Interviewer: The target is an FAD:protein FMN transferase from Eubacteriales, possibly just one domain of it: MKIDLGAIAKGYTADAVVEVLRENGVKSAIIDLGGNVFAIGNKPDGNAWKIGIQDPFDQRGKIVGVIEVKDKSIVTSGIYERFIEKDGKKYHHILSPFNGYPYDNEIAGVTIISDKSIDGDALSTAVFSKGLKGGMESVEKIKDIEAIFITKNKDVYITSGLKNNFTITKDEFKLIN

The starting minibinder is: QKRRFEEEFEEEFEKFLKEVRYIVKFVKRNLKEFLDDDDDDFVEEVDIGGSRLVIRFDREEGGIFITFFFD

A model of the two together, with the target as the first chain:
């Protein structure tokens, strides 16, 4: 039986691990728990952590852009299955459909930036169901939460709090707002 | 029935909580040793509920990284 760390389980666990590190005096760290990333503090040199935003159309580790964060959770959800080719062999890494329903909207991927990882898990479900416009409007109303939306046409939309913090690093993607 | 659903949900929730507590205790037990050791990484495989979980502690750019890989 596999560990079932569904959307809320991953965020809860990540937040609990973050607390263990903080209680033990850790001031600079990255926790990556099944795609739920938490950046504790700044890097040891005092600069903010640079976190890559996953390309929803490519293999794990391939990014569309970067953001700078301090003490934030970064949760990315996508709708497409990917494979990784290594030494001439194909390995499948499945990005599960959000809650098992096929959503008929333009969203290919969503990244939620929040203070708690559990909130990122919860909000990713809600924004997929609301589509691009509804999702953007909903996140803009929530203090201290930001989001990055990537469309099936490779357009990128960010919430207002990420203005001047998100940098595209892959030519085929275009920041629209 | 409603009662059966509630009993099955409670069983799964308690199993989930037990697994979370195990992961948290594992991190707590191993964090001090990792912080005191000069090794660049520390990898441990754990069996939780019959599933394999790999937990990696390492250092990069002077920072600490803890990565969880689910099998």
């Amino acid at each position: 039986m596999k560990i079932d760390l569904g959307a809320i389980a991953k965020g809860y666990t990540a937040d609990a691990v973050v607390e263990v590190l903080r209680e033990n005096g850790v001031k600079s760290a990255i926790i990556d728990l099944g795609g739920n990333v938490f950046a504790i503090g700044n890097k040891p040199d005092g600069n903010a952590w640079k976190i890559g935003i996953q390309d929803p159309f490519d293999q794990r580790g391939k990014i569309v852009g970067v953001i700078e964060v301090k003490d934030k959770s970064i949760v990315t959800s996508g709708i497409y299955e990917r494979f990784i080719e290594k030494d001439g062999k194909k390995y499948h890494h499945i990005l599960s459909p959000f809650n098992g329903y096929p959503y008929d909207n333009e969203i290919a991927g969503v990244t939620i930036i929040s203070d708690k990882s559990i909130d990122g898990d919860a909000l990713s479900t809600a924004v997929f169901s609301k589509g691009l416009k509804g999702g953007m409007e909903s996140v803009e109303k929530i203090k201290d939460i930001e989001a990055i939306f990537i469309t099936k046409n490779k357009d990128v939309y960010i919430t207002s709090g990420l203005k001047n913090n998100f940098t595209i690093t892959k030519d085929e993607f275009k920041l629209i707002n | 029935q409603k009662r059966r659903f509630e009993e099955e949900f409670e069983e799964e929730f308690e199993k989930f909580l037990k697994e979370v507590r195990y992961i948290v205790k594992f991190v707590k037990r191993n964090l001090k040793e990792f912080l005191d050791d000069d090794d660049d990484d520390f990898v441990e495989e754990v069996d939780i509920g019959g599933s394999r979980l790999v937990i990696r502690f390492d250092r990069e750019e002077g920072g600490i990284f803890i990565t969880f890989f689910f099998d």

Where do they meet?

Designer: The binder's first helix lies along the target helix running through Ala9, Thr13, Val17 and Val20. Its third strand pairs with the target strand at Ser28, Ile30 and Asp32. Nothing here is measured: every structure and every effect on binding is a model's prediction.

Interviewer: Each variant is compared with the parent, the best design so far. What happens with Phe16→Tyr, Glu19→Gln, Ile23→Val and Ser51→Gly?

Designer: That variant ranks lower. On the helix, Tyr16 adds the target's Gly6 to its contacts with Leu5 and Ala9, and Val23 still meets Thr13. Helix position 19 and second-strand position 51 make no lasting contact. The binder shifts, losing its hold on the target's Val26 and a salt bridge to Lys43, but no single mutation can be blamed.

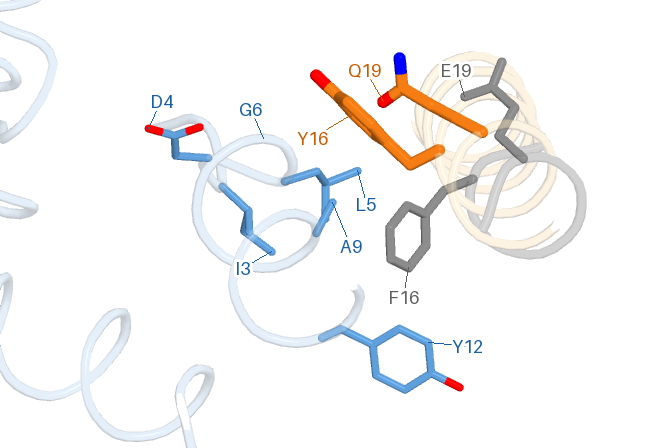
Phe16→Tyr and Glu19→Gln near target Leu5, Gly6 and Ala9, with old side chains gray, new ones orange and target residues blue. Throughout, dashed lines are the polar contacts of just the one model drawn; the discussion ignores those that don't recur across predictions.

Interviewer: And Glu19→Asp with Val20→Thr, both on the helix?

Designer: The ranking is about level, so the parent stays. Thr20 keeps valine's branched shape and its contact with the target's Tyr12, while adding packing and a hydrogen bond to Thr13, without evident benefit. Asp19 stays clear of the target.

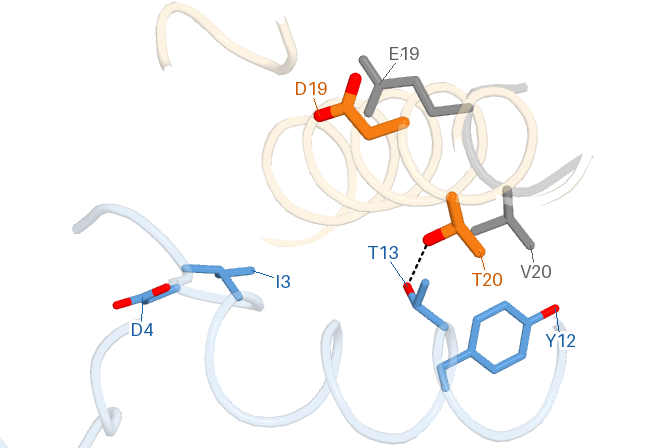
Val20→Thr and Glu19→Asp, with target Ile3, Tyr12 and Thr13.

Interviewer: What about Val24→Tyr, Lys28→Leu, Gly49→Asn and Asp71→Trp?

Designer: By the model, this is far less likely to bind, and no reliable pose emerges. In the parent's helix, Val24 grazes the target's Ala16 and Val20, and Lys28 rests on that same valine. Tyrosine may be too bulky between the helices, though the other mutations, including those at loop positions 49 and 71, could contribute.

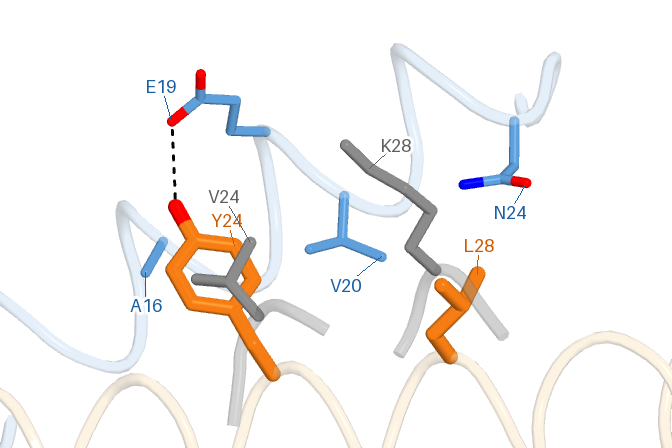
Val24→Tyr and Lys28→Leu, with target Ala16, Val20 and Asn24.

Interviewer: How do Phe16→Leu and Lys28→Arg fare?

Designer: They are expected to enhance affinity, and this variant becomes the parent. Leu16 covers the target's Leu5 and Ala9 without needing a ring. Arg28 still lies against the target's Val20 and now forms a salt bridge with Glu23, while the binder's Glu61 loses its bridge to Lys43. Helix packing also broadens slightly. Either mutation could account for the gain.

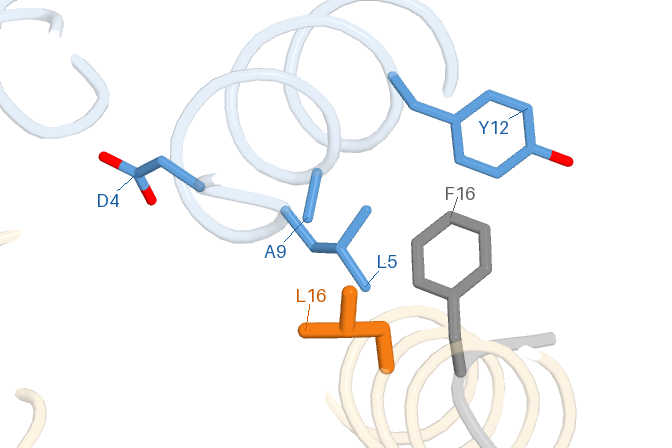
Phe16→Leu, with target Leu5, Ala9 and Tyr12.

Interviewer: Take Lys18→Ser, Arg21→Asn and Gly63→Ala.

Designer: The result ranks lower. On the third strand, Ala63 settles against the target's Ser28, Pro44 and Trp49, which glycine only brushed. Helix residues Ser18 and Asn21 make little or no contact. Yet the pose moves, gaining contact with the target's Ile3 while binder Leu31 and Leu35 leave target Val20 and Val26. That loosening may outweigh the gains.

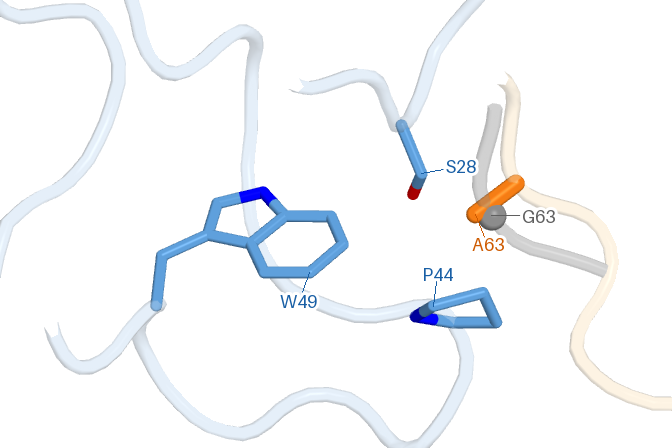
Gly63→Ala, with target Ser28, Pro44 and Trp49.

Interviewer: What do Ile66→Pro and Phe70→Lys do on the third strand?

Designer: The model expects them to reduce affinity. Ile66 made backbone hydrogen bonds with the target's Ile30 and Asp32, and proline lacks the amide hydrogen that such pairing needs. That plausibly explains why the binder docks differently. Lys70 trades phenylalanine's packing on the target's Leu33 and Gly34 for a backbone bond to Thr76 and a salt bridge with Asp121.

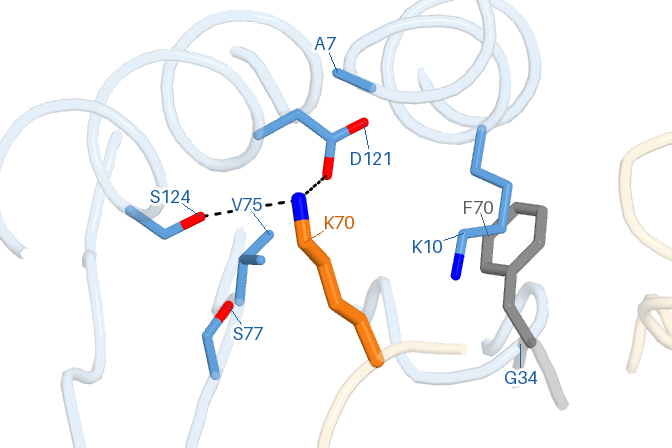
Phe70→Lys, with the old binder laid onto the new pose, near target Gly34, Ser77 and Asp121.

Interviewer: Consider Phe5→Val, Val27→Tyr, Gly63→Tyr and Ile64→Val.

Designer: This ranks far lower, with no dependable placement. In the parent, helix residues Phe5 and Val27 respectively skim the target's Ile3 and pack on Val17, while strand residue Ile64 covers Val26 and Ala29. I suspect the tyrosines, since each replaces a small residue facing the target, but neither appears alone.

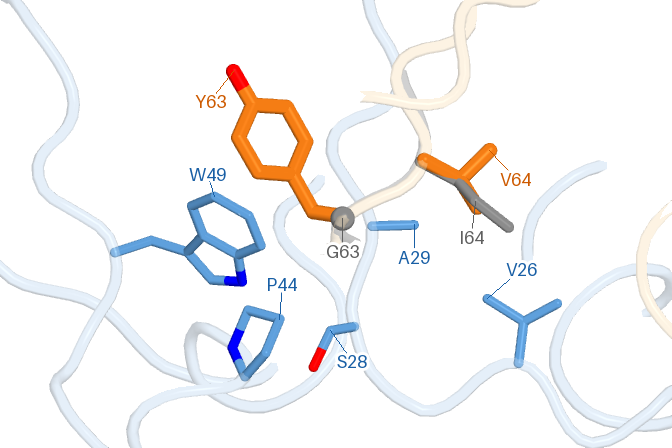
Ile64→Val and Gly63→Tyr, with target Val26, Ala29 and Trp49.

Interviewer: And Arg28→Tyr, Gly62→Val and Ile66→Phe?

Designer: Binding becomes much less likely, by the model, which finds no convincing complex. Tyr28 cannot make arginine's salt bridge to the target's Glu23. Valine may strain the loop at 62, beside the target's Pro44, and phenylalanine may crowd the space where Ile66 meets the target's Leu21. These remain guesses.

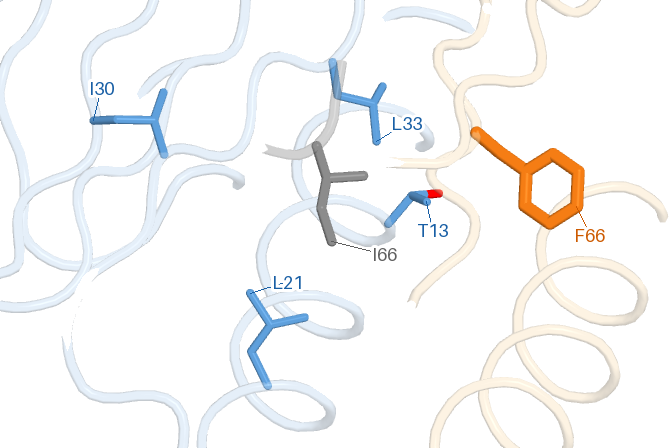
Ile66→Phe, with the variant laid onto the earlier pose, near target Leu21, Ile30 and Leu33.

Interviewer: What about Arg52→Trp, Glu61→Trp and Gly63→Phe?

Designer: They rank far lower, and the docking is uncertain. The parent's Arg52, on the second strand, has no stable contact, and loop residue Glu61 only grazes the target's Pro44. This is another ring at 63, suggesting limited room by the target's Ser28 and Trp49, although the tryptophans cloud that reading.

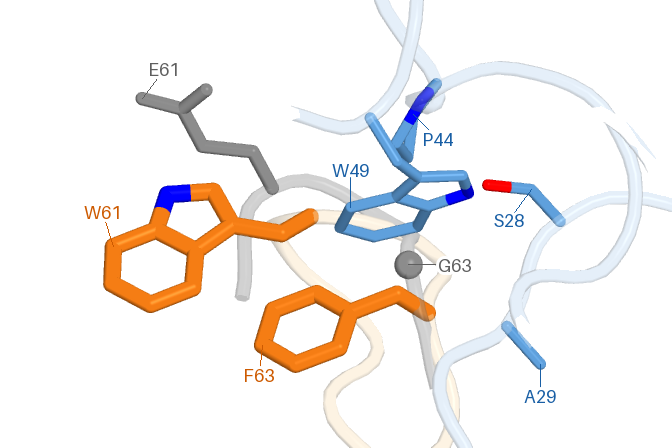
Gly63→Phe and Glu61→Trp, with target Ser28, Pro44 and Trp49.

Interviewer: How does Lys32→Tyr with Ile66→Ser turn out?

Designer: A large drop in affinity is predicted, with no trustworthy pose. Helix residue Lys32 only brushed the target's Asn24, whereas Ile66 sat mid-strand against Leu21. Serine can still pair through its backbone, but it removes hydrophobic bulk that may support both fold and interface. The tyrosine could also be responsible.

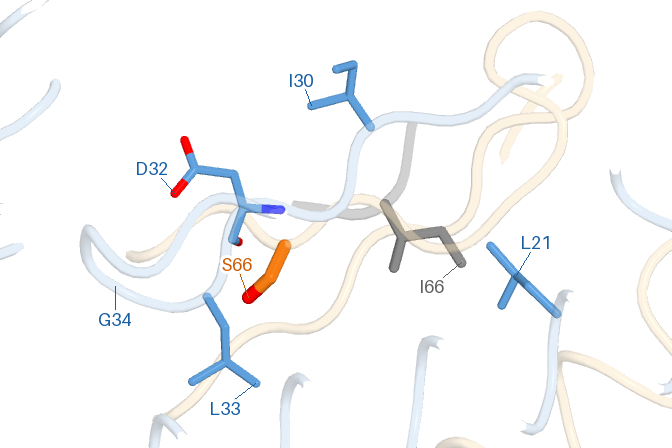
Ile66→Ser, with the variant laid onto the earlier pose, near target Leu21, Ile30 and Asp32.

Interviewer: Now Glu61→Asp, Gly63→Ala and Ile66→Leu?

Designer: This variant ranks higher and takes over as parent. Ala63 nestles against the target's Ser28, Pro44 and Trp49. Leu66 keeps the backbone bonds to Ile30 and Asp32, though it no longer packs on Leu21, and Asp61 still just brushes Pro44. Alanine filling a shallow hollow is a plausible explanation, but it also appeared in a lower-ranked variant, so the credit belongs to the combination.

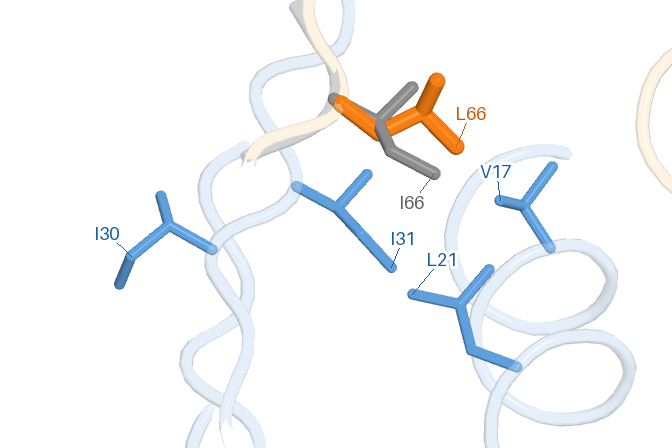
Ile66→Leu, with target Val17, Leu21, Ile30 and Ile31.

Interviewer: Back on the helix, what about Glu12→Asp and Arg28→Asp?

Designer: Predicted affinity is essentially unchanged, and the parent stays. Asp12 makes no lasting contact. Asp28 gives up the salt bridge to the target's Glu23 but still touches Val20, and both it and the binder's Lys32 hydrogen-bond to Asn24. The bridge therefore seems replaceable.

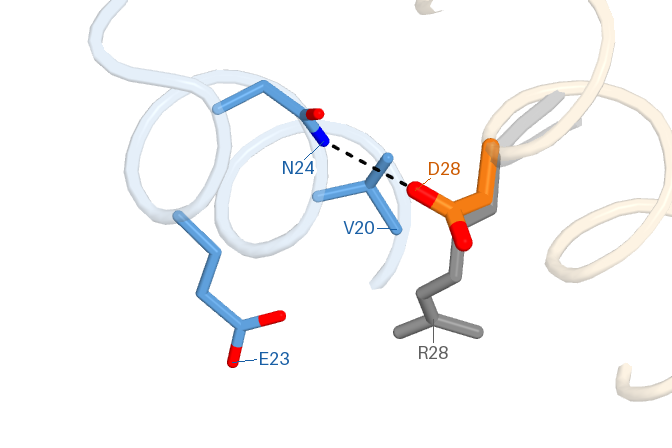
Arg28→Asp, with target Val20, Glu23 and Asn24.

Interviewer: And Glu12→Val, Val20→Leu, Arg28→Asn and Phe65→Asp?

Designer: Together they rank far lower. On the helix, Val12 grazes the target's Leu5, Leu20 retains Tyr12 and Thr13, and Asn28 makes the contacts that the tolerated aspartate did. The clearest loss is on the third strand: Phe65 covered the target's Ile30 and Trp49, while Asp65 hardly reaches Ile30. Replacing that nonpolar cover with a charge is my leading suspect.

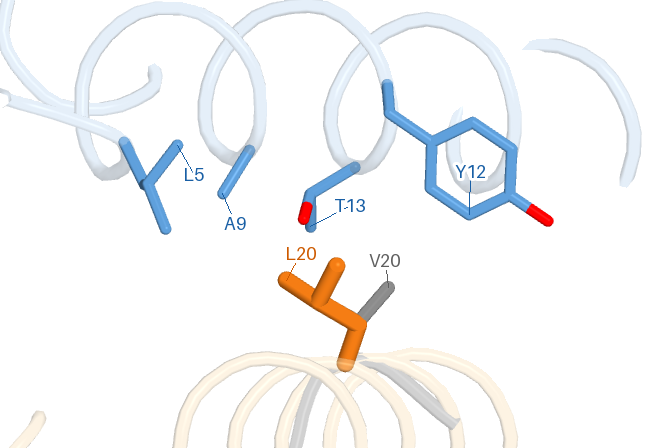
Val20→Leu, with target Ala9, Tyr12 and Thr13.

Interviewer: Suppose we take Ile23→Phe, Arg28→Trp, Ser51→Ala and Phe68→Trp.

Designer: By the model, that is much less likely to bind, and no credible pose results. Alanine lacks the hydroxyl of Ser51, which hydrogen-bonded to the backbone of the target's Ile3. The others all add bulk facing the target: helix position 23 by Thr13, 28 by Val20, and strand position 68 by Val17 and Leu33. Crowding is plausible but unproven.

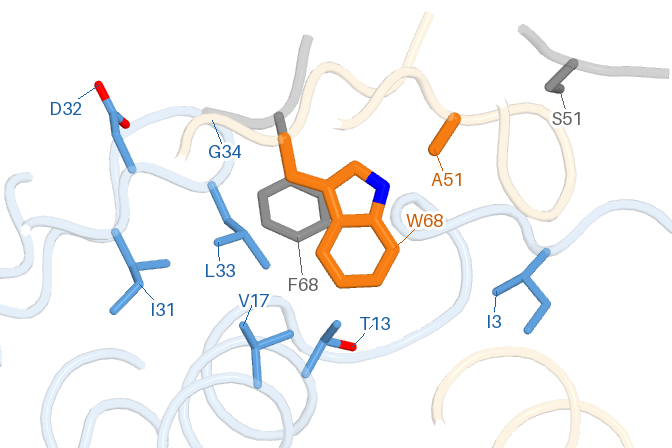
Phe68→Trp and Ser51→Ala, with target Ile3, Val17 and Leu33.

Interviewer: What of Tyr22→Gln, Val24→Ile, Thr67→Asn and Phe68→Leu?

Designer: These are expected to enhance affinity, giving a new parent. Leu68 gives up the target's Val17 but keeps Leu33 and the backbone bond to Asp32, adding another to Gly34. A smaller side chain may let the strands pair further. Neighboring Asn67 touches Asp32 more lightly than threonine did, and the binder's Phe70 leaves Leu33 and Gly34. On the helix, Ile24 still packs on the target's Ala16, and Gln22 makes no lasting contact. No mutation's share is isolated.

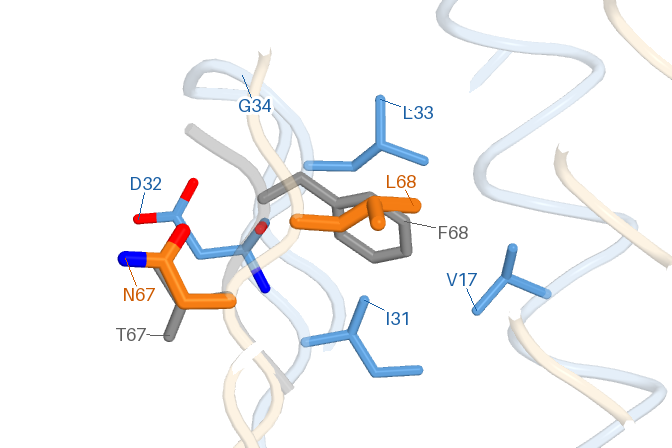
Phe68→Leu and Thr67→Asn, with target Val17, Asp32, Leu33 and Gly34.

Interviewer: How about Gln1→Asn and Val20→Ser?

Designer: The ranking hardly moves, so the parent is kept. Position 1, at the binder's tip, stays off the target. Helix residue Ser20 keeps the target's Tyr12 and hydrogen-bonds to Thr13, as threonine did. Small polar residues appear acceptable here without offering an advantage.

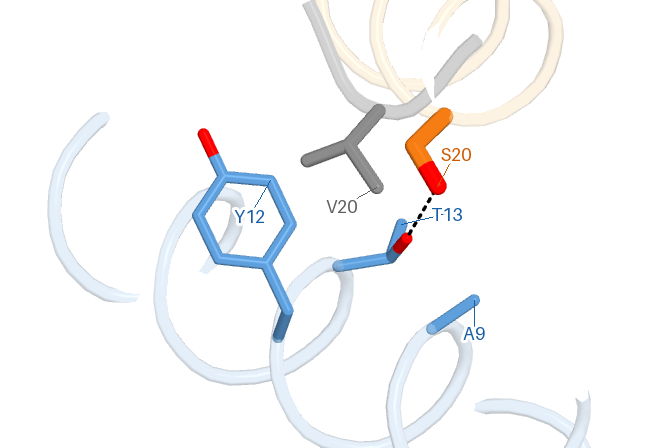
Val20→Ser, with target Ala9, Tyr12 and Thr13.

Interviewer: And Ile24→Thr with Asn67→Asp?

Designer: Predicted affinity stays about the same, and so does the parent. Thr24 packs on the target's Ala16 and also Val20. Strand residue Asp67 puts a negative charge close to the target's Asp32. Any repulsion may be mild, or offset by extra packing along the helix.

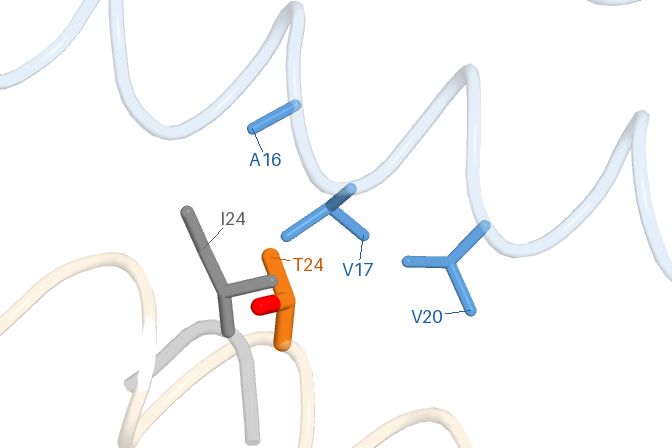
Ile24→Thr, with target Ala16, Val17 and Val20.

Interviewer: Which design comes out best overall?

Designer: The one carrying Phe16→Leu, Tyr22→Gln, Val24→Ile, Lys28→Arg, Glu61→Asp, Gly63→Ala, Ile66→Leu, Thr67→Asn and Phe68→Leu. It ranks far higher than the start, with a confidently modelled interface: QKRRFEEEFEEEFEKLLKEVRQIIKFVRRNLKEFLDDDDDDFVEEVDIGGSRLVIRFDREDGAIFLNLFFD

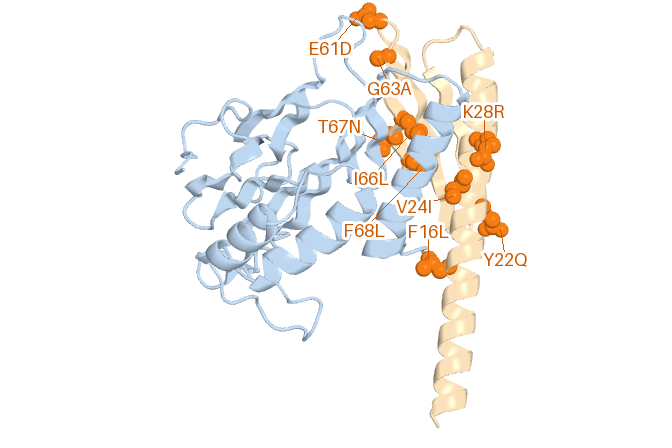
The whole final complex, with the target pale blue, the binder pale orange and side chains that differ from the start as orange spheres.

Interviewer: So what does this target want from a binder?

Designer: The predictions favor a helix with moderately sized aliphatic residues at 16, 23, 24, 27 and 31, lining the target's helix from Ala9 to Asn24. Binder position 20 accepts valine, threonine or serine. Position 28 can reach the target's Glu23 with arginine or Asn24 with aspartate.

They also favor a strand whose backbone pairs with the target from Ser28 to Gly34, using Ile64, Leu66 and Leu68. Alongside, small Ala63 and aromatic Phe65 lie against the target's Trp49.

Inferring mostly from combined mutations, they disfavor proline or serine at binder position 66, aspartate at 65, and new or larger rings at 23, 24, 27, 28, 63, 66 and 68.